# Editing a minibinder against a YkgJ family protein

The target is a YkgJ family cysteine cluster protein from Lachnospiraceae.

Target sequence: MSEFTRNPVHLGGKEIAVDDTFKFSCSGCGNCCRWRNNKIAGNEIFLSEPDIIRISKLLNLPIVQVIEKYVKIDYDSDLNIYLCRLKIKSTGVCVFLRTGTCHIYEGRPRTCALYPLAREIQVYFDSRREHYAHYEDKYYICSDKEPQYKCGDAFQYTVGAWLAKNRVPIEDTDDREWFTKLISLSEKGKKLSADDPLHRNLFCELYLSNMNDKFDDRKGKRIDD

Starting binder sequence: MKRKIETFDNVYKLYFDDDDGDDEYPFVILDENNNILLILFADDKKKEYESEDGSITYEFEHEDDDGKYIYIVKVDKNGKATAKRIEKD

Predicted structure:
């Protein structure tokens, strides 16, 4: 028996197939980095753990420092779990927008790299078969109801060509596995009271998953022996 | 007989933005290579106190395969954290 569970990201716009085409050209205006005109995600960019790892590698900073400096951790009452989003400056723009350009362009979160597309990762889950997950990706193109955006239409792309241009794999194993984990941990969070400190443990399972299960610092510094 | 004491300079408090008044945040301890060694959760906290210099000290108990340990985390008034690990008999 297969079980379908949808990615919690709300998607607007028109569904588009991988081999369909759309027109787009970046004008360099920075409006997508400001996010206050993004009706789907409000004014904040959602981050998966793989997104944070890409930023960590690009900036050569530990994940916890990236989180400390550039990430907001908020409780999501719909999913009953803490989630990460990019910090927004007091001026309403992304923390990484500097002088009109993205400081982390080469390590952009998937949401940013896919724009004007949005991706819904649909997870099919069969617990009877040791939790096999199967994936189906759906793509949507953002509505032209955002009048502050001045993006052009000079070039034509298939969805697949756009992903390749932005170095986003069509079968994004890291995000697929992460969203599968998010669904599972969200179900655990729903069974906890709102004040339960275990919500923070679930956050660490979701976003700090490469933590060593063994504490092996017997080679650590000693003060006295 | 002396106890082994280990010092960690790479310690980070995880702040949860919609939980600003809650002092039950976890601490993440990193090794010399910035790998995550341990996350100390509120469940393991046994003591908390403030010193006259404005620093706050937290004491955690944590058990692993090698034994039982006390982790003493000190956060100075500027938010800088360090930790010590002491073997618990």
């Amino acid at each position: 028996m297969s079980e379908f569970t949808r990615n919690p990201v709300h998607l607007g716009g028109k569904e588009i197939a991988v081999d369909d085409t759309f027109k787009f050209s970046c004008s360099g205006c920075g409006n997508c980095c400001r996010w206050r005109n993004n009706k789907i995600a409000g004014n904040e960019i959602f981050l998966s753990e793989p997104d944070i790892i890409r930023i960590s590698k690009l900036l050569n900073l530990p994940i916890v420092q990236v989180i400390e400096k550039y990430v907001k951790i908020d409780y999501d009452s719909d999913l009953n779990i803490y989630l990460c989003r990019l910090k927004i400056k007091s001026t309403g723009v992304c923390v990484f927008l500097r002088t009109g350009t993205c400081h982390i362009y080469e390590g952009r979160p998937r949401t940013c790299a896919l724009y004007p597309l949005a991706r819904e990762i649909q997870v099919y889950f069969d617990s009877r078969r040791e939790h096999y997950a199967h994936y189906e990706d759906k793509y949507y193109i953002c509505s032209d109801k955002e009048p502050q955006y001045k993006c052009g239409d000079a070039f034509q792309y298939t969805v697949g060509a756009w992903l390749a241009k932005n170095r986003v794999p069509i079968e994004d194993t890291d995000d697929r596995e992460w969203f599968t984990k998010l669904i599972s941990l969200s179900e655990k969070g729903k069974k906890l009271s709102a004040d339960d400190p275990l919500h923070r443990n679930l956050f660490c399972e979701l976003y700090l998953s490469n933590m060593n299960d063994k504490f092996d610092d017997r080679k650590g510094k000693r003060i006295d022996d | 007989m002396k106890r082994k004491i280990e010092t960690f300079d790479n310690v980070y408090k995880l702040y949860f933005d919609d939980d600003d008044g809650d002092d039950e945040y976890p601490f993440v301890i990193l090794d010399e290579n910035n790998n995550i060694l341990l996350i100390l959760f509120a469940d393991d906290k046994k003591k908390e106190y403030e010193s006259e210099d404005g620093s706050i000290t937290y004491e955690f108990e944590h058990e692993d395969d090698d034994g039982k340990y006390i982790y003493i985390v000190k956060v100075d008034k500027n938010g800088k954290a360090t930790a010590k690990r002491i073997e618990k008999d």

Every structure and outcome described here is a computational prediction, not a measurement.

## Step 1

The binder's Leu14 goes to Thr, Asn34 to Asp and Leu38 to Asp. Leu14 grazes target Ile67, Phe203, Cys204 and Leu208; Asn34 rests on target Pro62, and Leu38 on target Phe215. The result is a large predicted loss, so the starting design remains the incumbent, the best so far. No reliable pose emerges, perhaps because polar groups replace leucines beside nonpolar surface.

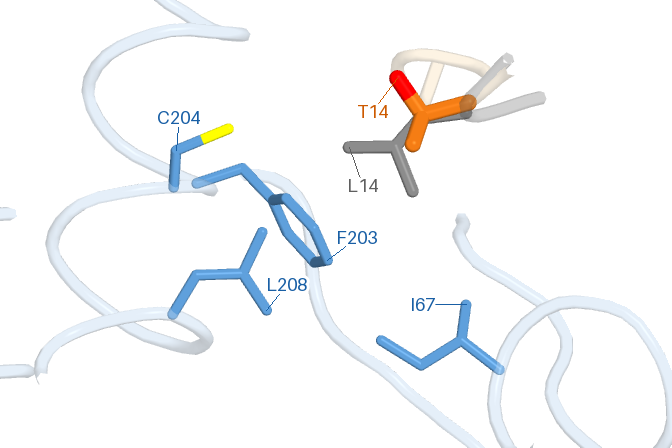
Leu14 to Thr on the earlier pose, with the old side chain gray, the new one orange, and target Ile67, Phe203, Cys204 and Leu208 blue. Only one of the repeated predictions is pictured each time, with dashes for its possible hydrogen bonds; some don't hold up in repeat predictions, and the text doesn't count them.

## Step 2

Binder Leu37, which lies against target Phe215, becomes Tyr. The edit is predicted to be helpful and is kept. The tyrosine only brushes target Arg222, but the pose shifts: binder Tyr12 meets target Glu68, and binder Asp22 loses its salt bridge to target Arg200. These contacts do not clearly explain the gain.

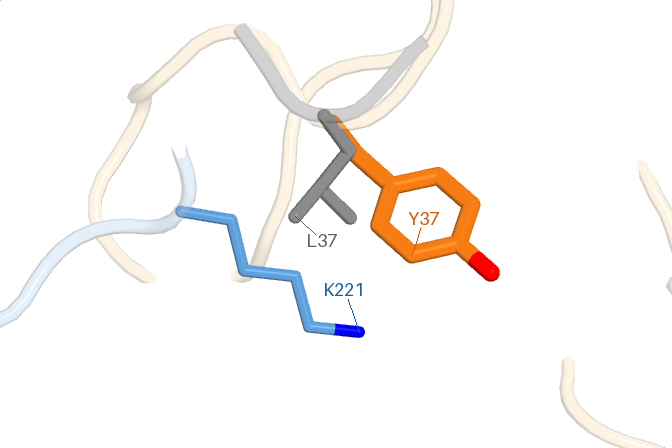
Leu37 to Tyr near target Lys221, with the old binder overlaid on the new pose.

## Step 3

Binder Phe16, nestled among target Ile73, Tyr82, Arg200 and Phe203, becomes Gln. The variant is far inferior by the score and is discarded. It has no dependable pose, which suggests that a polar amide cannot replace the ring in this largely hydrophobic site.

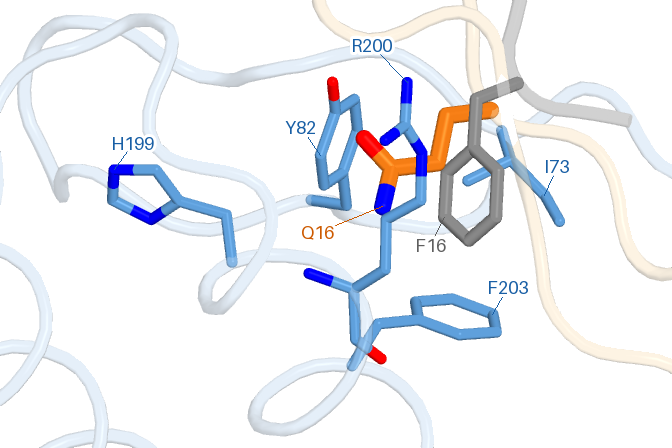
Phe16 to Gln on the earlier pose, among target Ile73, Tyr82, Arg200 and Phe203.

## Step 4

The edits are Leu14 to Val, Phe16 to Val and Tyr37 to Asp. The first two positions lie by target Phe203, while Tyr37 skims target Arg222. A large predicted loss leaves the incumbent in place. Again the binder cannot be placed with confidence. Valine may be too short to fill the ring's site, though the other edits could contribute.

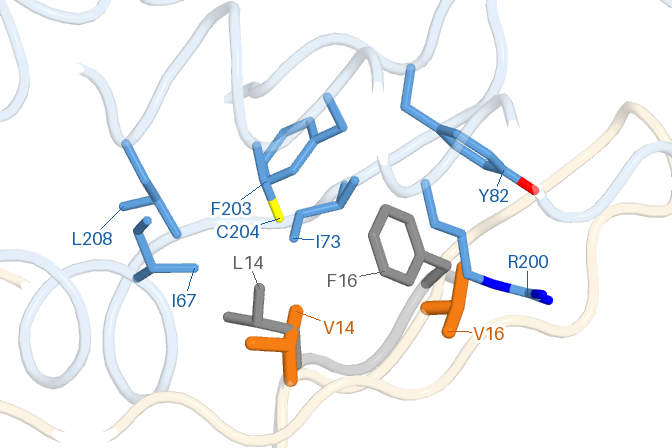
Phe16 to Val and Leu14 to Val on the earlier pose, near target Ile67, Ile73, Tyr82 and Phe203.

## Step 5

Asp17 goes to Met, Val28 to Ile and Asn35 to His. Asp17 touches target Lys72, pairs its backbone with target Ile73 and sits near the like-charged target Asp74. Val28 meets target Val64, and Asn35 has no steady partner. The combination is predicted to be very harmful and is dropped.

Met17 keeps the backbone bond and rests on target Asp74, Ile28 retains its partner, and His35 grazes target Asp213. The pose shifts, parting binder Ile39 from target Leu208, but no contact clearly accounts for so large a loss.

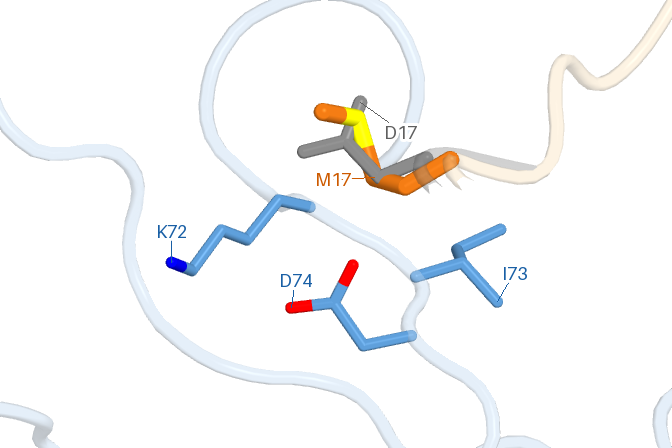
Asp17 to Met beside target Lys72, Ile73 and Asp74.

## Step 6

This step changes Tyr12 to Phe, Pro26 to Met and Ala81 to Asn. Tyr12 covers target Val64, Gln65 and Glu68, Pro26 touches target Arg200, and Ala81 makes no lasting contact. The variant is superior by the score and becomes the incumbent.

Phe12 keeps the same partners, Met26 reaches target Phe203 and Cys204, and Asn81 hydrogen-bonds to target Glu68. In the shifted pose, binder Lys13 and Leu14 also engage that glutamate, while binder Asn34 and Ile39 lose contacts. Methionine's flexible, nonpolar reach plausibly helps, but no edit is isolated.

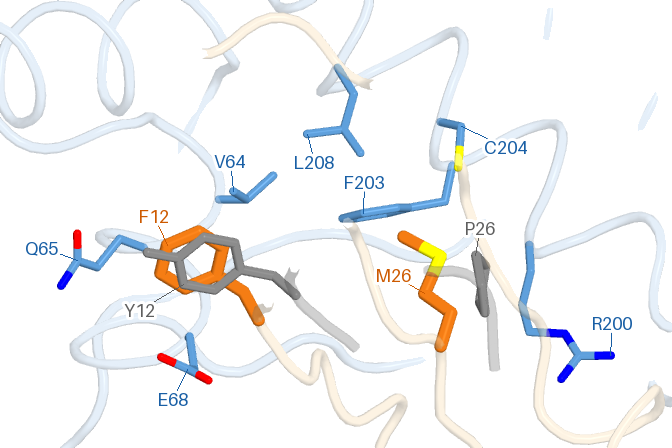
Tyr12 to Phe and Pro26 to Met, with target Val64, Gln65, Glu68, Arg200, Phe203 and Cys204.

## Step 7

Binder Glu24, salt-bridged to target Arg200, becomes Lys. The reversal is predicted to be harmless, but brings no gain and is not kept. Lys24 only skims target Tyr82 and Arg200. Binder Asp17 gains hydrogen bonds to target Tyr75 and Tyr82, while those to target Glu68 lapse. The bridge appears dispensable, or its loss is offset.

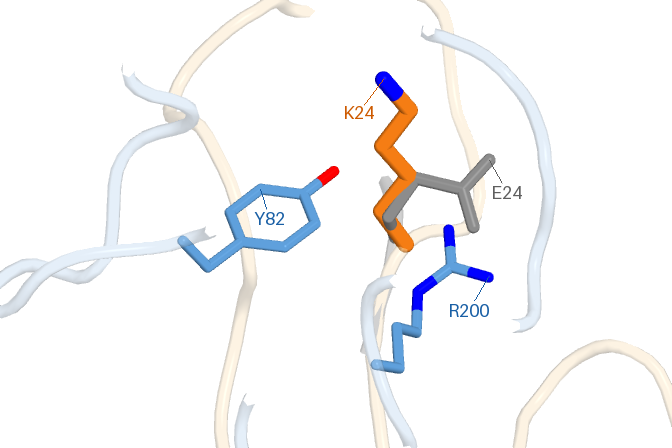
Glu24 to Lys beside target Tyr82 and Arg200.

## Step 8

Phe12 goes to Asn, Glu24 to Phe and Asn35 to Asp. Phe12 lies on the target helix bearing Val64, Gln65 and Glu68; Glu24 pairs with target Arg200; Asn35 brushes the target loop around Asn212. A predicted loss follows, and the incumbent stands.

As the pose shifts, Asn12 touches target Val64 and hydrogen-bonds to target Glu68, Phe24 settles on target Tyr82 and Arg200, and Asp35 finds no steady partner. The new contacts may not repay the ring lost at position 12.

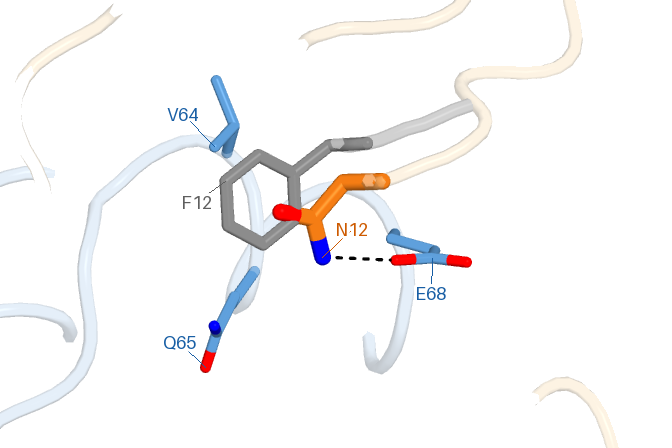
Phe12 to Asn against target Val64, Gln65 and Glu68.

## Step 9

The edits are Tyr15 to Ile, Asp17 to Lys and Asp19 to Ala. Tyr15 grazes target Ile73, Asp17 bonds to that residue's backbone beside target Asp74, and Asp19 has no stable contact. Together they bring a predicted gain and are carried forward.

Lys17 makes backbone hydrogen bonds with both Ile73 and Tyr75 of the target and lies against its Asp74. Ala19 meets target Tyr75, while Ile15 stays marginal. Relieved charge repulsion and longer strand pairing are likely reasons, though the credit cannot be divided.

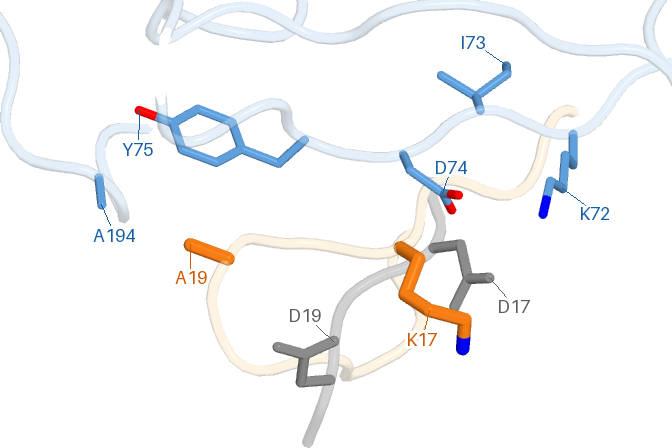
Asp17 to Lys and Asp19 to Ala along target Lys72, Ile73, Asp74 and Tyr75.

## Step 10

Binder Asn34, a loop residue now only brushing target Pro62 and Met211, becomes Leu. The variant is about level by the score, and the incumbent stays. Leu34 rests on target Pro62 and binder Ile39 on target Phe215, apparently to little effect.

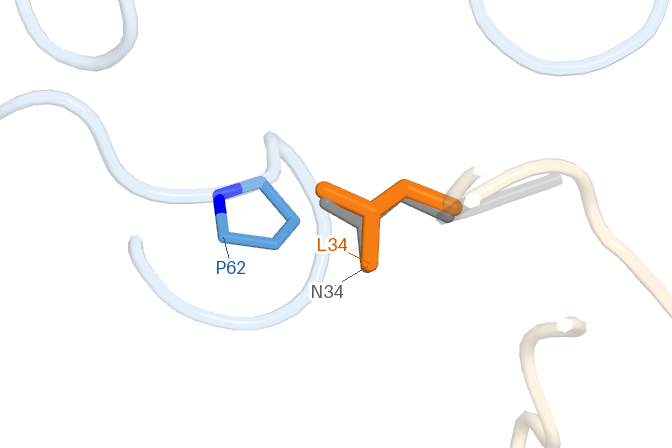
Asn34 to Leu beside target Pro62.

## Step 11

Binder Ile36, a loop residue seated on target Leu208 and Met211, becomes Asn. The edit is predicted to be harmful and is rejected. The pose shifts, and Asn36 instead touches target Asn212, Lys214 and Phe215, hydrogen-bonding to the first. This seems a poor exchange for the original hydrophobic fit.

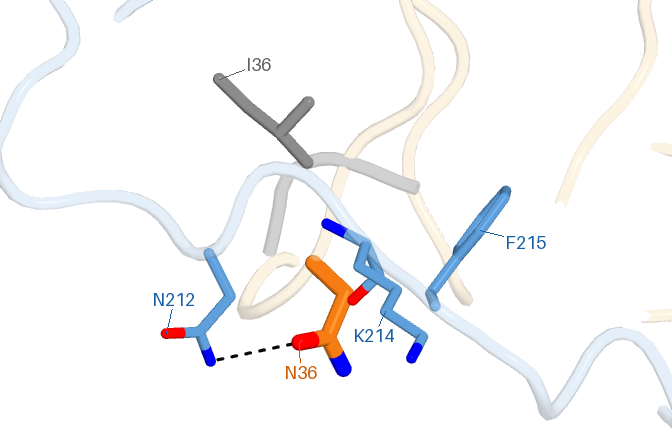
Ile36 to Asn near target Asn212, Lys214 and Phe215, with the old binder overlaid on the new pose.

## Step 12

Lys17 goes to Asp, Met26 to Phe and Tyr37 to Leu. Lys17 pairs with the target strand around Asp74, Met26 contacts target Phe203 and Cys204, and Tyr37 skims target Lys219. The variant is inferior by the score and is set aside.

Asp17 again faces a like charge, and both its backbone bond and Ala19's contact with target Tyr75 vanish. Phe26 retains only target Cys204, and Leu37 has no steady partner. This fits the idea that an acid at position 17 is unfavorable, without proving it.

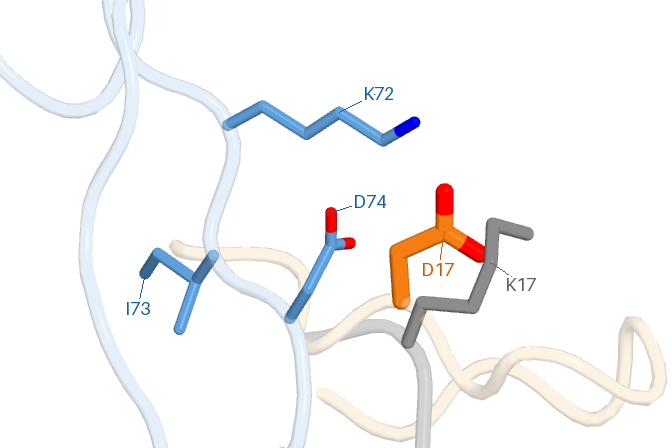
Lys17 to Asp beside target Lys72, Ile73 and Asp74.

## Step 13

This step changes Ile15 to Thr, Leu30 to Phe and Leu38 to Ile. Leu30 sits among target Pro62, Val64 and Met211, while Ile15 and Leu38 lightly touch target Ile73 and Lys219, respectively. The predicted loss is large, and nothing is kept. Phe30 gives up target Pro62, Thr15 remains marginal, and Ile38 has no lasting contact. The ring may fit poorly, but such modest changes leave the size of the loss unexplained.

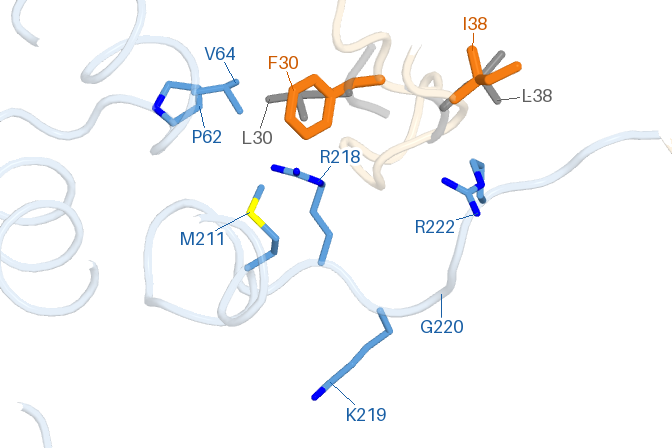
Leu30 to Phe and Leu38 to Ile, with target Pro62, Val64, Met211 and Lys219.

## Step 14

Binder Tyr25 goes to Phe, Ala42 to Thr and Asp64 to Gln. The first two graze target Arg200, and the third has no steady contact. The edits are predicted to be harmless but are not adopted. Thr42 hydrogen-bonds to target Arg200, Phe25 still skims it, and Gln64 brushes target Arg222. The new bond may merely replace one to water.

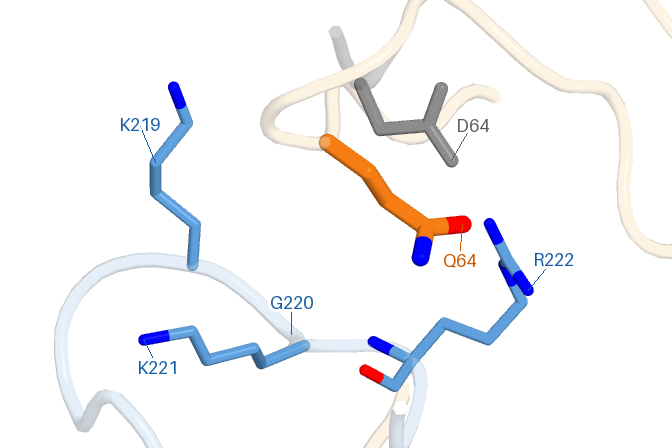
Binder Asp64 to Gln near target Lys219, Gly220, Lys221 and Arg222.

## Step 15

The edits are Phe12 to Ala, Asp18 to Glu and Phe41 to Met. Phe12 covers target Val64, Gln65 and Glu68, Asp18 skims target Tyr75 and Tyr82, and Phe41 leans on target Arg200. The incumbent survives, as the set brings a predicted loss.

Glu18 hydrogen-bonds to target Tyr82 and Met41 adds target Asn201, but Ala12 no longer reaches target Gln65, and binder Ala19 and Leu30 lose contacts. As in step 8, removal of the ring is a plausible cause.

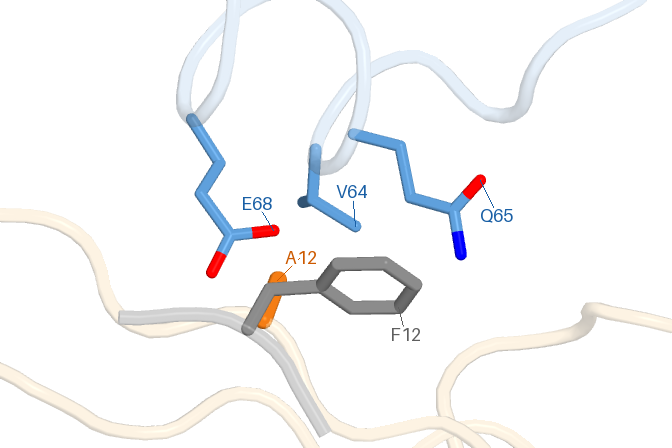
Phe12 to Ala against target Val64, Gln65 and Glu68.

## Step 16

Binder Met26 goes to Gln, Ile36 to Leu and Asp64 to Arg. Met26 lies on target Phe203 and Cys204, Ile36 on target Leu208 and Met211, and Asp64 lacks a steady partner. The combination is predicted to be harmful and is dropped.

The pose shifts: Gln26 only grazes target Arg200 and Cys204, Leu36 loses target Leu208, and Arg64 stays unengaged. Thinner hydrophobic packing is the likely cost.

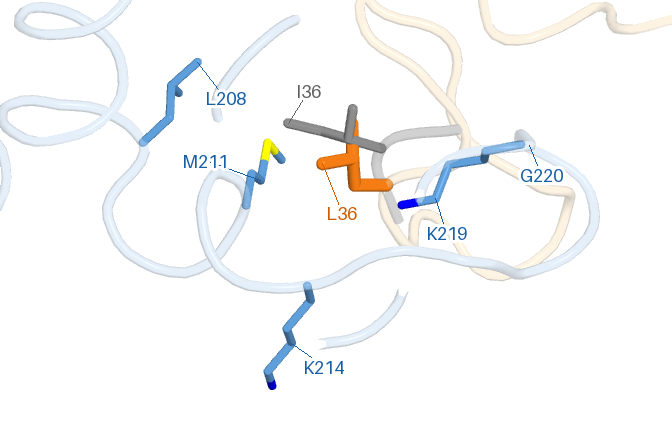
Ile36 to Leu near target Leu208, Met211 and Lys214.

## Step 17

Binder Lys13, whose backbone hydrogen-bonds to target Glu68, becomes Asn. There is no clear predicted gain or loss, so Lys13 stays. The bond persists, presumably because it does not depend on the side chain. Elsewhere, binder Phe41 gains target Gly220 and binder Met26 loses target Phe203.

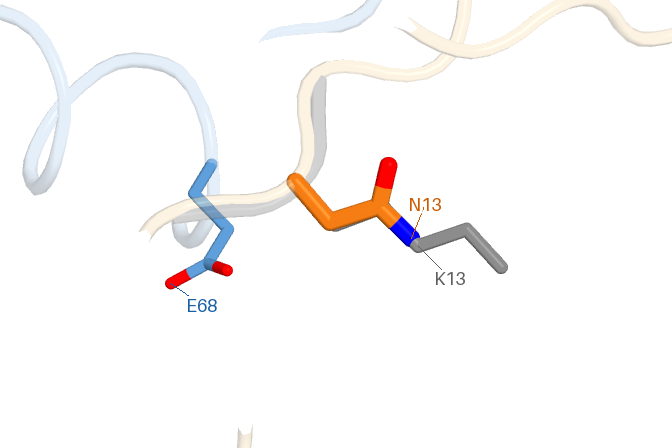
Lys13 to Asn beside target Glu68.

## What the target wants

The best design comes from step 9, carries the edits of steps 2, 6 and 9, and is far superior to the start by the score. Its interface is predicted with confidence.

Final binder sequence: MKRKIETFDNVFKLIFKDADGDDEYMFVILDENNNIYLILFADDKKKEYESEDGSITYEFEHEDDDGKYIYIVKVDKNGKNTAKRIEKD

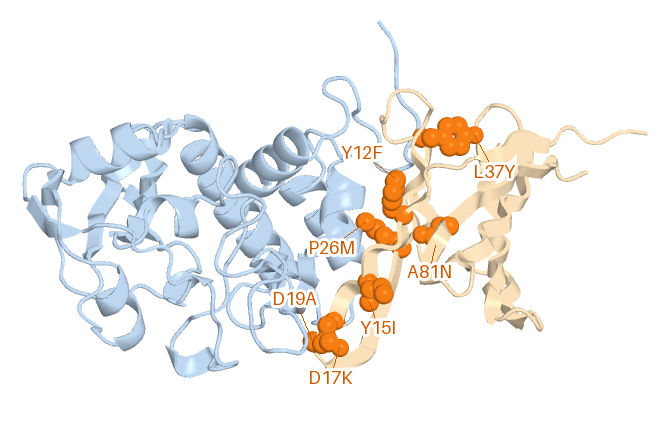
The final complex, with the target pale blue, the binder pale orange and side chains that differ from the start as orange spheres.

The predictions favor a hydrophobic binder face. The clearest evidence, from single edits, supports Phe16 against target Ile73, Tyr82 and Phe203, and Ile36 against target Leu208 and Met211. Combined edits point less firmly to a ring at position 12 over the target helix, methionine at 26 by target Phe203 and Cys204, and leucine at 30, which shares target Val64 with binder Val28.

They also favor backbone pairing with target Ile73 and Tyr75, seen with binder Lys17 and Ala19 in place of acids. Removing the charge at 17 does not guarantee a gain, as the variant with Met17 shows. Tyrosine is preferred to leucine at 37 for unclear reasons, while positions 13, 24 and 34 tolerate the single edits tried.

The changes to avoid are polar or smaller side chains at the main hydrophobic positions, which bring predicted losses even when the variant gains a hydrogen bond.